Reading a minibinder against a VRR-NUC domain, one edit at a time

The target is a VRR-NUC domain-containing protein from Roseobacteraceae, a member of a family associated with nucleases. The binder is an 80-residue helical minibinder.

Target sequence: MAQRPRRKKNNPEADAQRVIVRDLNRLIIPPYVLHHSPNEAGKASKVAQSILKGMGLHPGFSDLVVFGPERRAAFLEVKAGKNQATPEQIAFGRDVWSFGWVWGVVRNTEDAVALLQRADIPLRIKGGL
Starting binder sequence: QENLSEEEKAEEAYFLLAKLQRALDYKENGEEVPSDEELEAETRAEQEQNSLMFKGMASLFAGYSYEELKAAFLAGLEAQ

Predicted complex (target, then binder):
């Protein structure tokens, strides 16, 4: 039987991340910002990545970071389905907590919102969501 | 008397490190490093263009001294 063209590989984590990024871009209030840690190329991003690495954090482990004033930051580890954080990701999360920041696994926008609220990051949410 | 907040101190330190990063990028590309005045102007222009990102990233490091941040920055570069 002739081989069908293979479908594009599904990436449910990338799909989840896309939705979370879309929604957080609408919910996050300046001067707080959403950052894709591995994909930023500007000088500001390079400086932050080098500082964090010099402090012993490997900034490439979390998919998303939200940060801003008063040293409030949330590192979001995106997972799909039953996928769990790896031992390395859990160790990174413990290091994040030791610096006074927040880390957690998120599978959807509701998870991301809950984590940002835990970090005391203000959001455009009225009456709950 | 002028007292900078911890946030303002972090923004100032971050600006200096961004200027340093820009000089390092010139060297890495085999280009002549611009004068300090030119590096500052270029870094200021980038800061203005990306002000929320600059402020947000600088805020992560409020409470650290410039010397602490510079040491971490240089250590991170060497670890690559």
């Amino acid at each position: 039987m002739a081989q069908r063209p293979r479908r594009k590989k599904n990436n449910p984590e990338a799909d989840a991340q896309r939705v979370i990024v879309r929604d957080l871009n609408r919910l996050i209030i300046p001067p707080y910002v959403l950052h894709h840690s591995p994909n930023e190329a500007g000088k500001a991003s390079k400086v932050a990545q080098s500082i964090l690495k010099g402090m012993g954090l490997h900034p490439g482990f979390s998919d998303l970071v939200v940060f801003g004033p008063e040293r409030r930051a949330a590192f979001l580890e995106v997972k799909a389905g039953k996928n769990q954080a790896t031992p390395e990701q859990i160790a990174f999360g413990r290091d994040v907590w030791s610096f006074g920041w927040v880390w957690g696994v998120v599978r959807n926008t509701e998870d991301a919102v809950a984590l940002l609220q835990r970090a005391d990051i203000p959001l455009r949410i009225k009456g709950g969501l | 008397q002028e007292n900078l907040s911890e946030e303002e101190k972090a923004e100032e330190a971050y600006f200096l490190l961004a200027k340093l990063q820009r000089a390092l990028d010139y060297k890495e590309n085999g280009e002549e490093v611009p004068s300090d005045e030119e590096l500052e102007a270029e870094t200021r222009a980038e800061q203005e263009q990306n002000s929320l990102m600059f402020k947000g990233m600088a805020s992560l490091f409020a409470g650290y001294s410039y010397e602490e941040l510079k040491a971490a920055f240089l250590a991170g570069l060497e670890a690559q």

The site on the target has two neighboring parts. One is a helix running from K43 to M55, with a greasy stripe (A44, V47, A48, I51, L52, M55) edged by the lysines K43, K46 and K53. The other is a set of strands and loops that includes V33, H35, F67, G68, P69, R71 and W101. The starting binder lays Y14, L17, Q21 and D25 of its helix 1 along the target helix. Its helix 3 reaches both parts through L52, M53, F54, M57, L60 and F61, and helix 4 adds L69, A72 and F73. D25 forms salt bridges with K43 and K46.

Both the structures and the changes in binding described here are computed by a model that scores predicted interfaces; nothing has been measured. Each mutant is compared with the incumbent, the best design so far.

What happens when a glycine in the middle of helix 3 gains a methyl group, as in G56A? The modelled interaction gets stronger, and the mutant becomes the incumbent. G56 makes only slight contact with the target, near P31, V33, F67 and G68, while A56 sits firmly against V33 and F67. A likely reason is that the small nonpolar methyl adds greasy contact without needing much room.

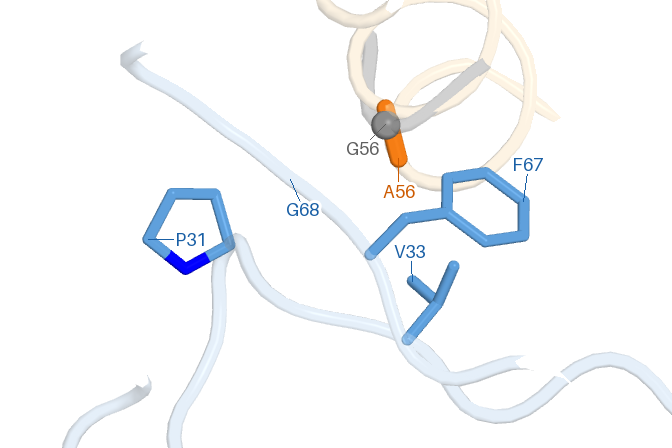
Close-up of G56A, with the old side chain gray, the new one orange and the target's P31, V33, F67 and G68 blue. In every panel, a dashed line is a polar contact in that particular model; the text counts only contacts that most of the models share.

On helix 1, what does R22V do, trading a long, charged side chain for a short, greasy one? Computed binding goes down sharply, and the incumbent stays. R22 lies along the target's K43 despite their like charges; V22 has no lasting contact, and the whole binder shifts. E7 and Y14 lose hydrogen bonds to the target's backbone. Perhaps valine is too short to replace arginine's contact with K43.

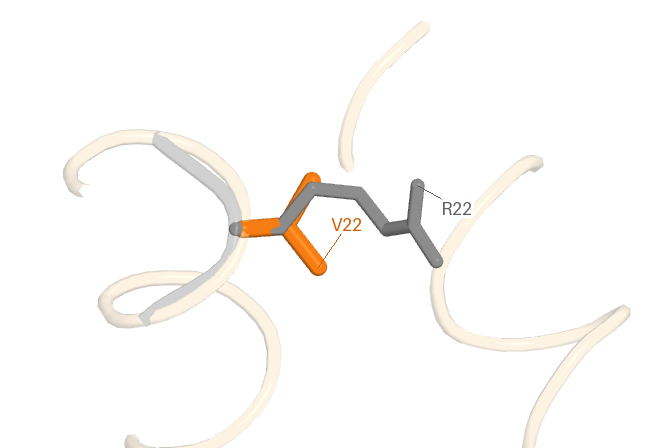
Close-up of R22V, with the old binder laid onto the new pose and no target residue close enough to be drawn.

Can the aromatic ring at position 61 of helix 3 carry a hydroxyl, as in F61Y? The predicted effect is strongly negative, so the edit is dropped. F61 rests among the target's A48, I51, L52 and M55, all nonpolar side chains. The model finds no reliable placement for the mutant, so its new contacts cannot be read. The added polar group may be poorly suited to such greasy surroundings.

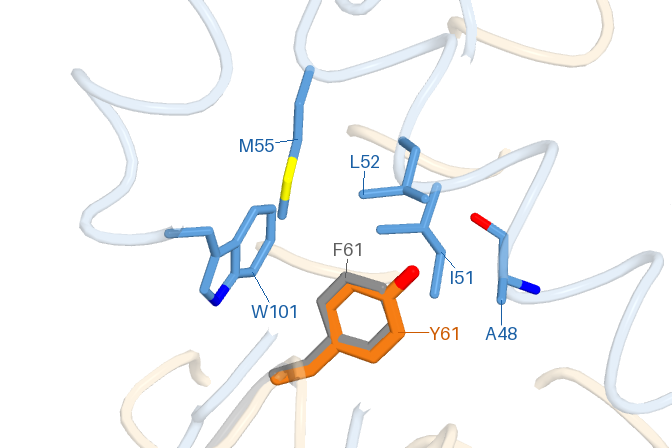
Close-up of F61Y, laid onto the earlier design's pose, with the target's A48, I51, L52, M55 and W101.

What if a leucine on helix 4 becomes a larger aromatic, as in L77F? Predicted affinity decreases greatly, and the incumbent stands. L77 only grazes the target's S50, and the model cannot place the mutant dependably. The bulk of phenylalanine could be the trouble, but such a light contact does not explain so large a loss.

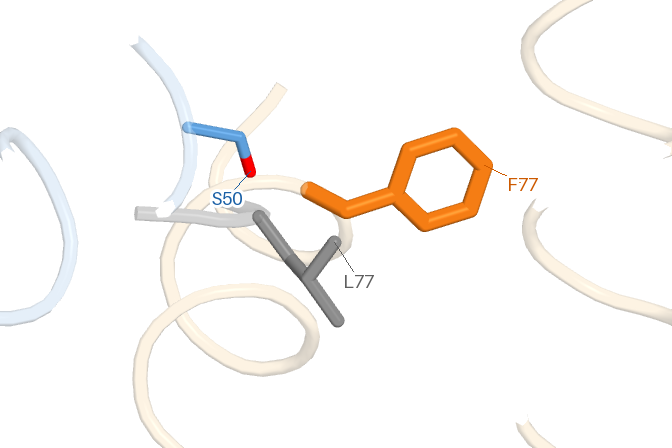
Close-up of L77F beside the target's S50.

Now three edits arrive together: A18V on helix 1, M53L on helix 3 and A72M on helix 4. How does A18V/M53L/A72M fare? The modelled interaction gets stronger, and all three edits are carried forward. V18 gains contact with K43 and A44 as well as V47. L53 keeps H35 and F67 but gives up V33, and M72 touches I51 and M55 where A72 touched I51 and G54. Added greasy surface at 18 and 72 may help, but the edits are not tested apart, so none can claim the credit.

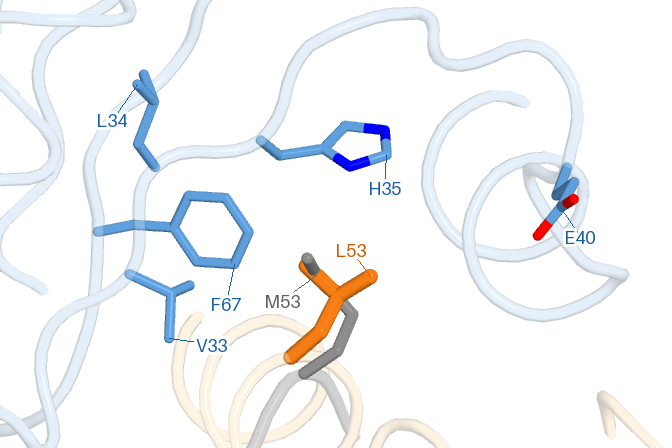
Close-up of M53L, with the target's V33, L34, H35, E40 and F67.

At S59 on helix 3, would a larger, ring-bearing polar residue serve, as in S59H? Computed binding goes down, and serine stays. S59's side chain hydrogen-bonds to the backbone of G68; H59 rests against G68 without that bond. Hydrogen bonds from E7 and Y14 to the target's backbone also disappear. Serine's small size may suit this spot better.

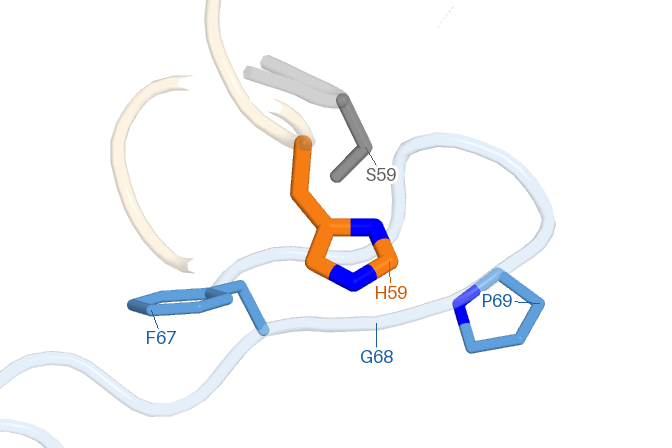
Close-up of S59H, with the target's F67, G68 and P69.

If valine is a poor stand-in for R22, does lysine do better by keeping the positive charge, as in R22K? Predicted affinity drops heavily, and the incumbent is unchanged. K22 actually sits closer against K43 than R22 does, while E7 and Y14 each lose a backbone hydrogen bond. Bringing two lysines together may be unfavorable, though the contacts do not fully account for the size of the fall.

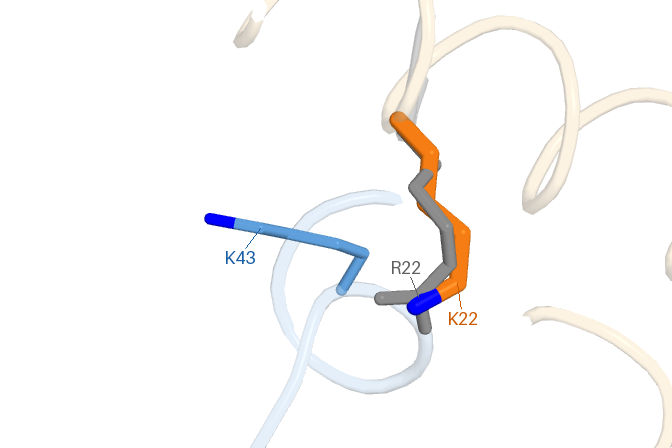
Close-up of R22K beside the target's K43.

What becomes of a mutant with Y14E on helix 1, M57F on helix 3 and L69F on helix 4? For Y14E/M57F/L69F the predicted effect is strongly negative, and none of the edits is kept. Y14 hydrogen-bonds to the backbone of A44 and A48 and lies over A44, V47, A48 and I51. M57 covers a patch from H35 to F67, and L69 lightly touches I51. The model gives no trustworthy pose for the mutant. A charged glutamate over that greasy stripe is a plausible problem, but the three effects cannot be separated.

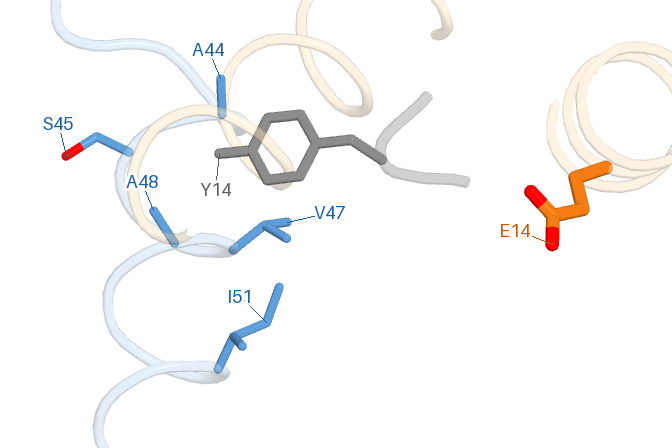
Close-up of Y14E, laid onto the earlier design's pose, with the target's A44, S45, V47, A48 and I51.

Position 53 on helix 3 now holds leucine; does an aromatic ring improve it, as in L53F? Computed binding is essentially unchanged, so the incumbent is retained. F53 keeps H35 and F67 and adds A44 and S45. Meanwhile S59 gains hydrogen bonds to the backbone of E70 and R71, but E7 and Y14 each lose one and A56 leaves V33. These gains and losses may roughly cancel.

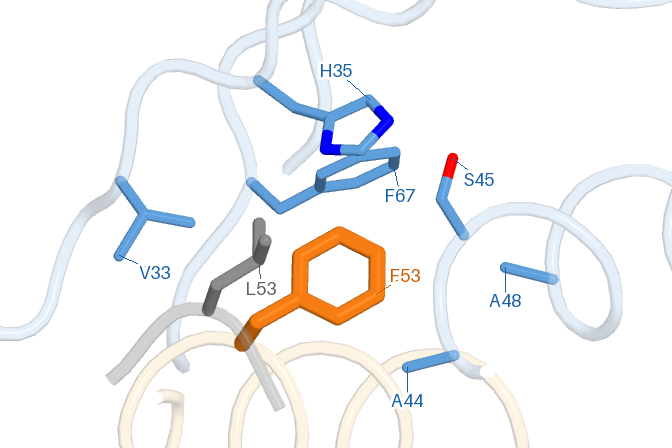
Close-up of L53F, with the target's V33, H35, A44, S45, A48 and F67.

Farther along helix 3, can L60 give way to a polar ring, as in L60H? The modelled interaction gets much weaker, and leucine remains. L60 sits against F67 and W101, and its backbone hydrogen-bonds to R71. In the mutant the binder shifts, leaving H60 with only faint contact to A41 and L52. Histidine's polarity probably fits the greasy F67 and W101 surface less well.

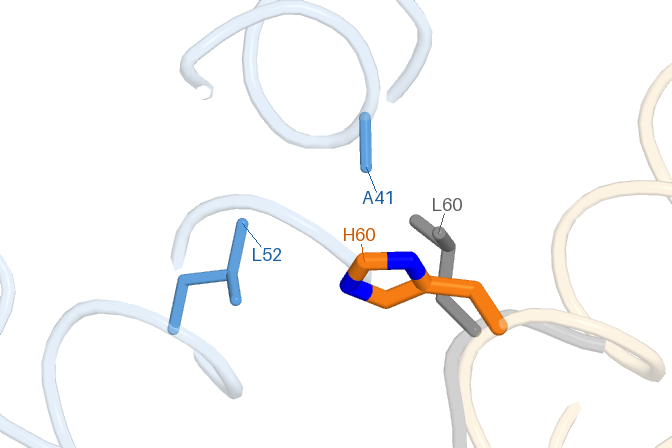
Close-up of L60H, with the old binder laid onto the new pose and the target's A41 and L52.

On helix 4, what follows when an aromatic ring is exchanged for a flexible, unbranched chain, as in F73M? Predicted affinity increases, and the mutant becomes the incumbent. F73 touches V47 and S50; M73 keeps only V47, while L77 picks up S50 and M57 reaches the target's F61. Y14 and L53 lose some contacts. Methionine stays nonpolar against V47, but the contact changes are mixed and do not clearly explain the gain.

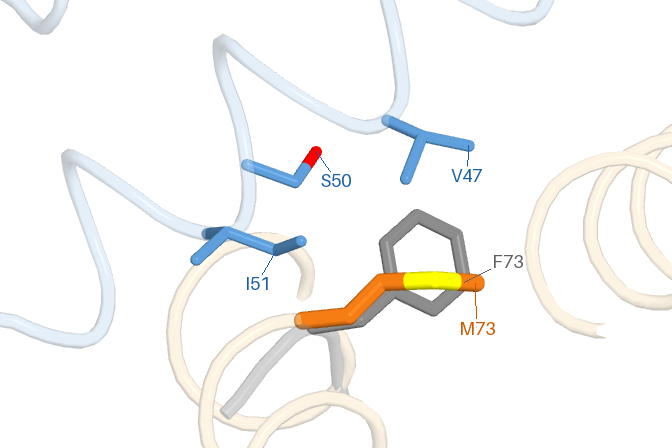
Close-up of F73M, with the target's V47, S50 and I51.

How does the binder take R22E on helix 1, L60I on helix 3 and L69E on helix 4, all at once? With R22E/L60I/L69E, computed binding falls steeply, and the incumbent holds. Before the edits, R22 touches K43, L60 covers F67 and W101, and L69 meets I51. No dependable pose emerges afterward. Placing a charge at 69, against nonpolar I51, may hurt, but the blame cannot be assigned to one edit.

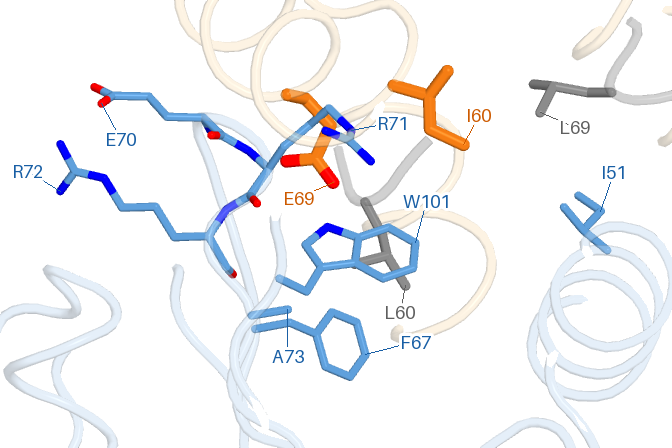
Close-up of L60I and L69E, laid onto the earlier design's pose, with target residues including I51, F67, R71 and W101.

Is a shorter, branched side chain enough at position 57 of helix 3, as in M57L? The predicted effect is negative, and methionine stays. M57 reaches A44, S45, A48, F67 and the target's own F61; L57 keeps A44, A48 and F67 but loses the other two. Methionine's greater length may be what lets it cover the wider patch.

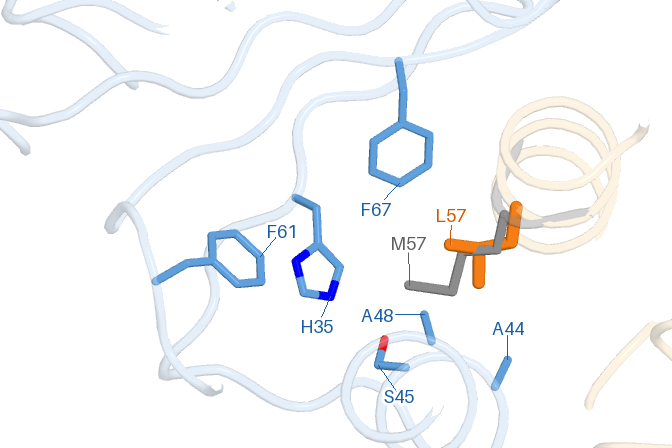
Close-up of M57L, with the target's H35, A44, S45, A48, F61 and F67.

What if helix 1 takes D25A while helix 4 takes L77V and A79Q? The modelled interaction of D25A/L77V/A79Q is far weaker, and the incumbent is kept. D25 pairs its negative charge with K43 and K46, L77 touches S50, and A79 has no steady contact. The mutant has no reliable pose. Alanine cannot form those salt bridges, which may matter, though the edits are not isolated.

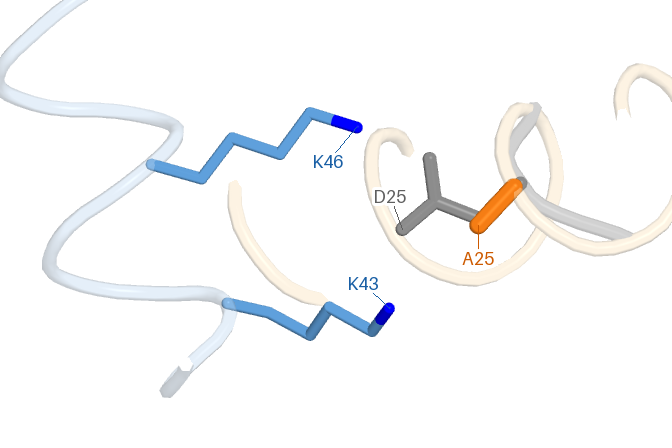
Close-up of D25A, laid onto the earlier design's pose, with the target's K43 and K46.

With methionine now at 73, does S59H deserve a second look? Predicted affinity decreases, this time by a large margin, and serine is kept again. S59 only brushes G68, P69 and R71 here, and H59 presses more firmly on G68 and P69. Yet A56 loses V33, M57 loses A44 and Y14 loses its hydrogen bond to the A48 backbone. The larger ring may disturb its neighbors.

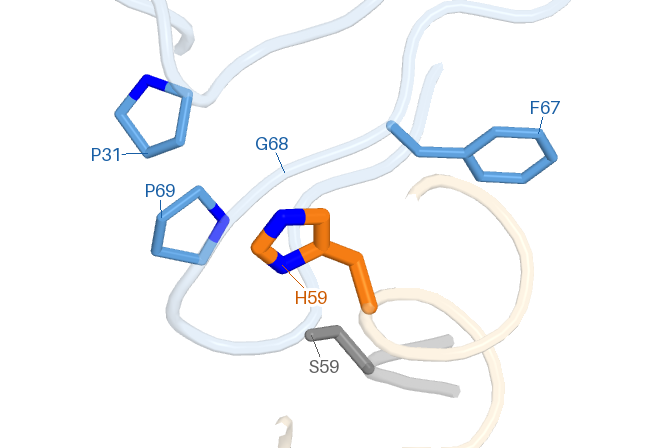
Close-up of S59H in the later incumbent, with the target's P31, F67, G68 and P69.

And away from the interface, in the loop before helix 1, does one extra methyl matter, as in S5T? Computed binding goes down, and the incumbent stays in place. Neither S5 nor T5 has a steady contact with the target, so the contacts offer no explanation.

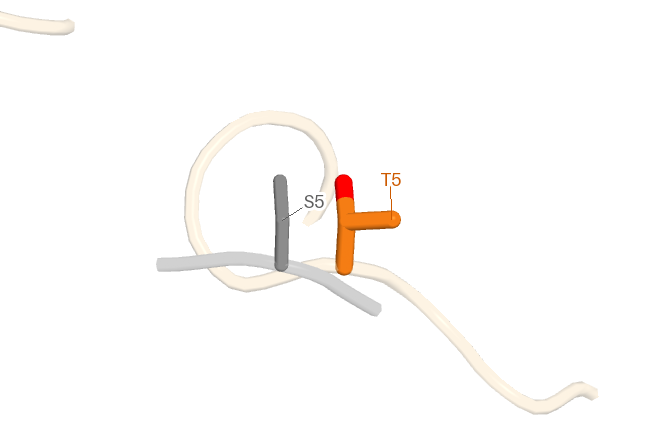
Close-up of S5T, with no target residue close enough to be drawn.

The overall best design is therefore the starting binder with G56A, A18V, M53L, A72M and F73M, and its predicted binding is far stronger than the start's.

Final binder sequence: QENLSEEEKAEEAYFLLVKLQRALDYKENGEEVPSDEELEAETRAEQEQNSLLFKAMASLFAGYSYEELKAMMLAGLEAQ

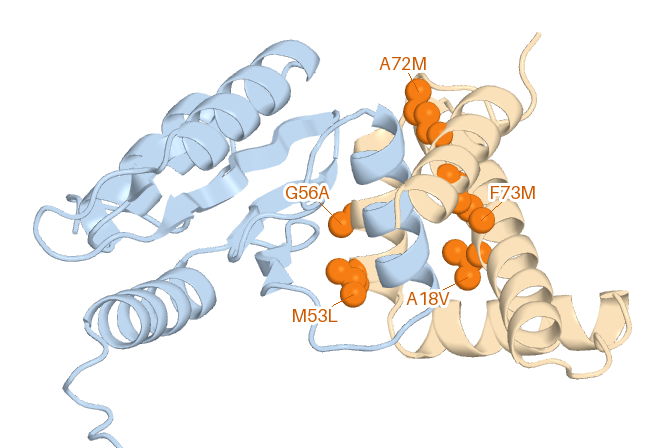
The whole final complex, with the target pale blue, the binder pale orange and the side chains that differ from the start shown as orange spheres.

What does this target want from a binder? The predictions favor nonpolar side chains along its helix and over F67 and W101. On helix 3, they favor alanine over glycine at 56, methionine over leucine at 57, leucine over histidine at 60 and phenylalanine over tyrosine at 61. Position 53 accepts leucine or phenylalanine about equally. On helix 4, methionine is favored over phenylalanine at 73, and leucine over phenylalanine at 77. Valine at 18 and methionine at 72 belong to a successful set, but their separate worth is unknown.

Polar contacts matter in particular places. Serine is preferred to histidine at 59 in both backgrounds tried. Arginine is preferred at 22, where valine and lysine each do far worse alone, although charge by itself does not explain why. Y14, with its backbone hydrogen bonds, and D25, facing K43 and K46, look worth keeping, but each was changed only alongside other edits. The main things to avoid are polar groups placed against the greasy surface and extra bulk where the fit is already close. S5T adds a caution: even an edit with no visible contact can lower the prediction.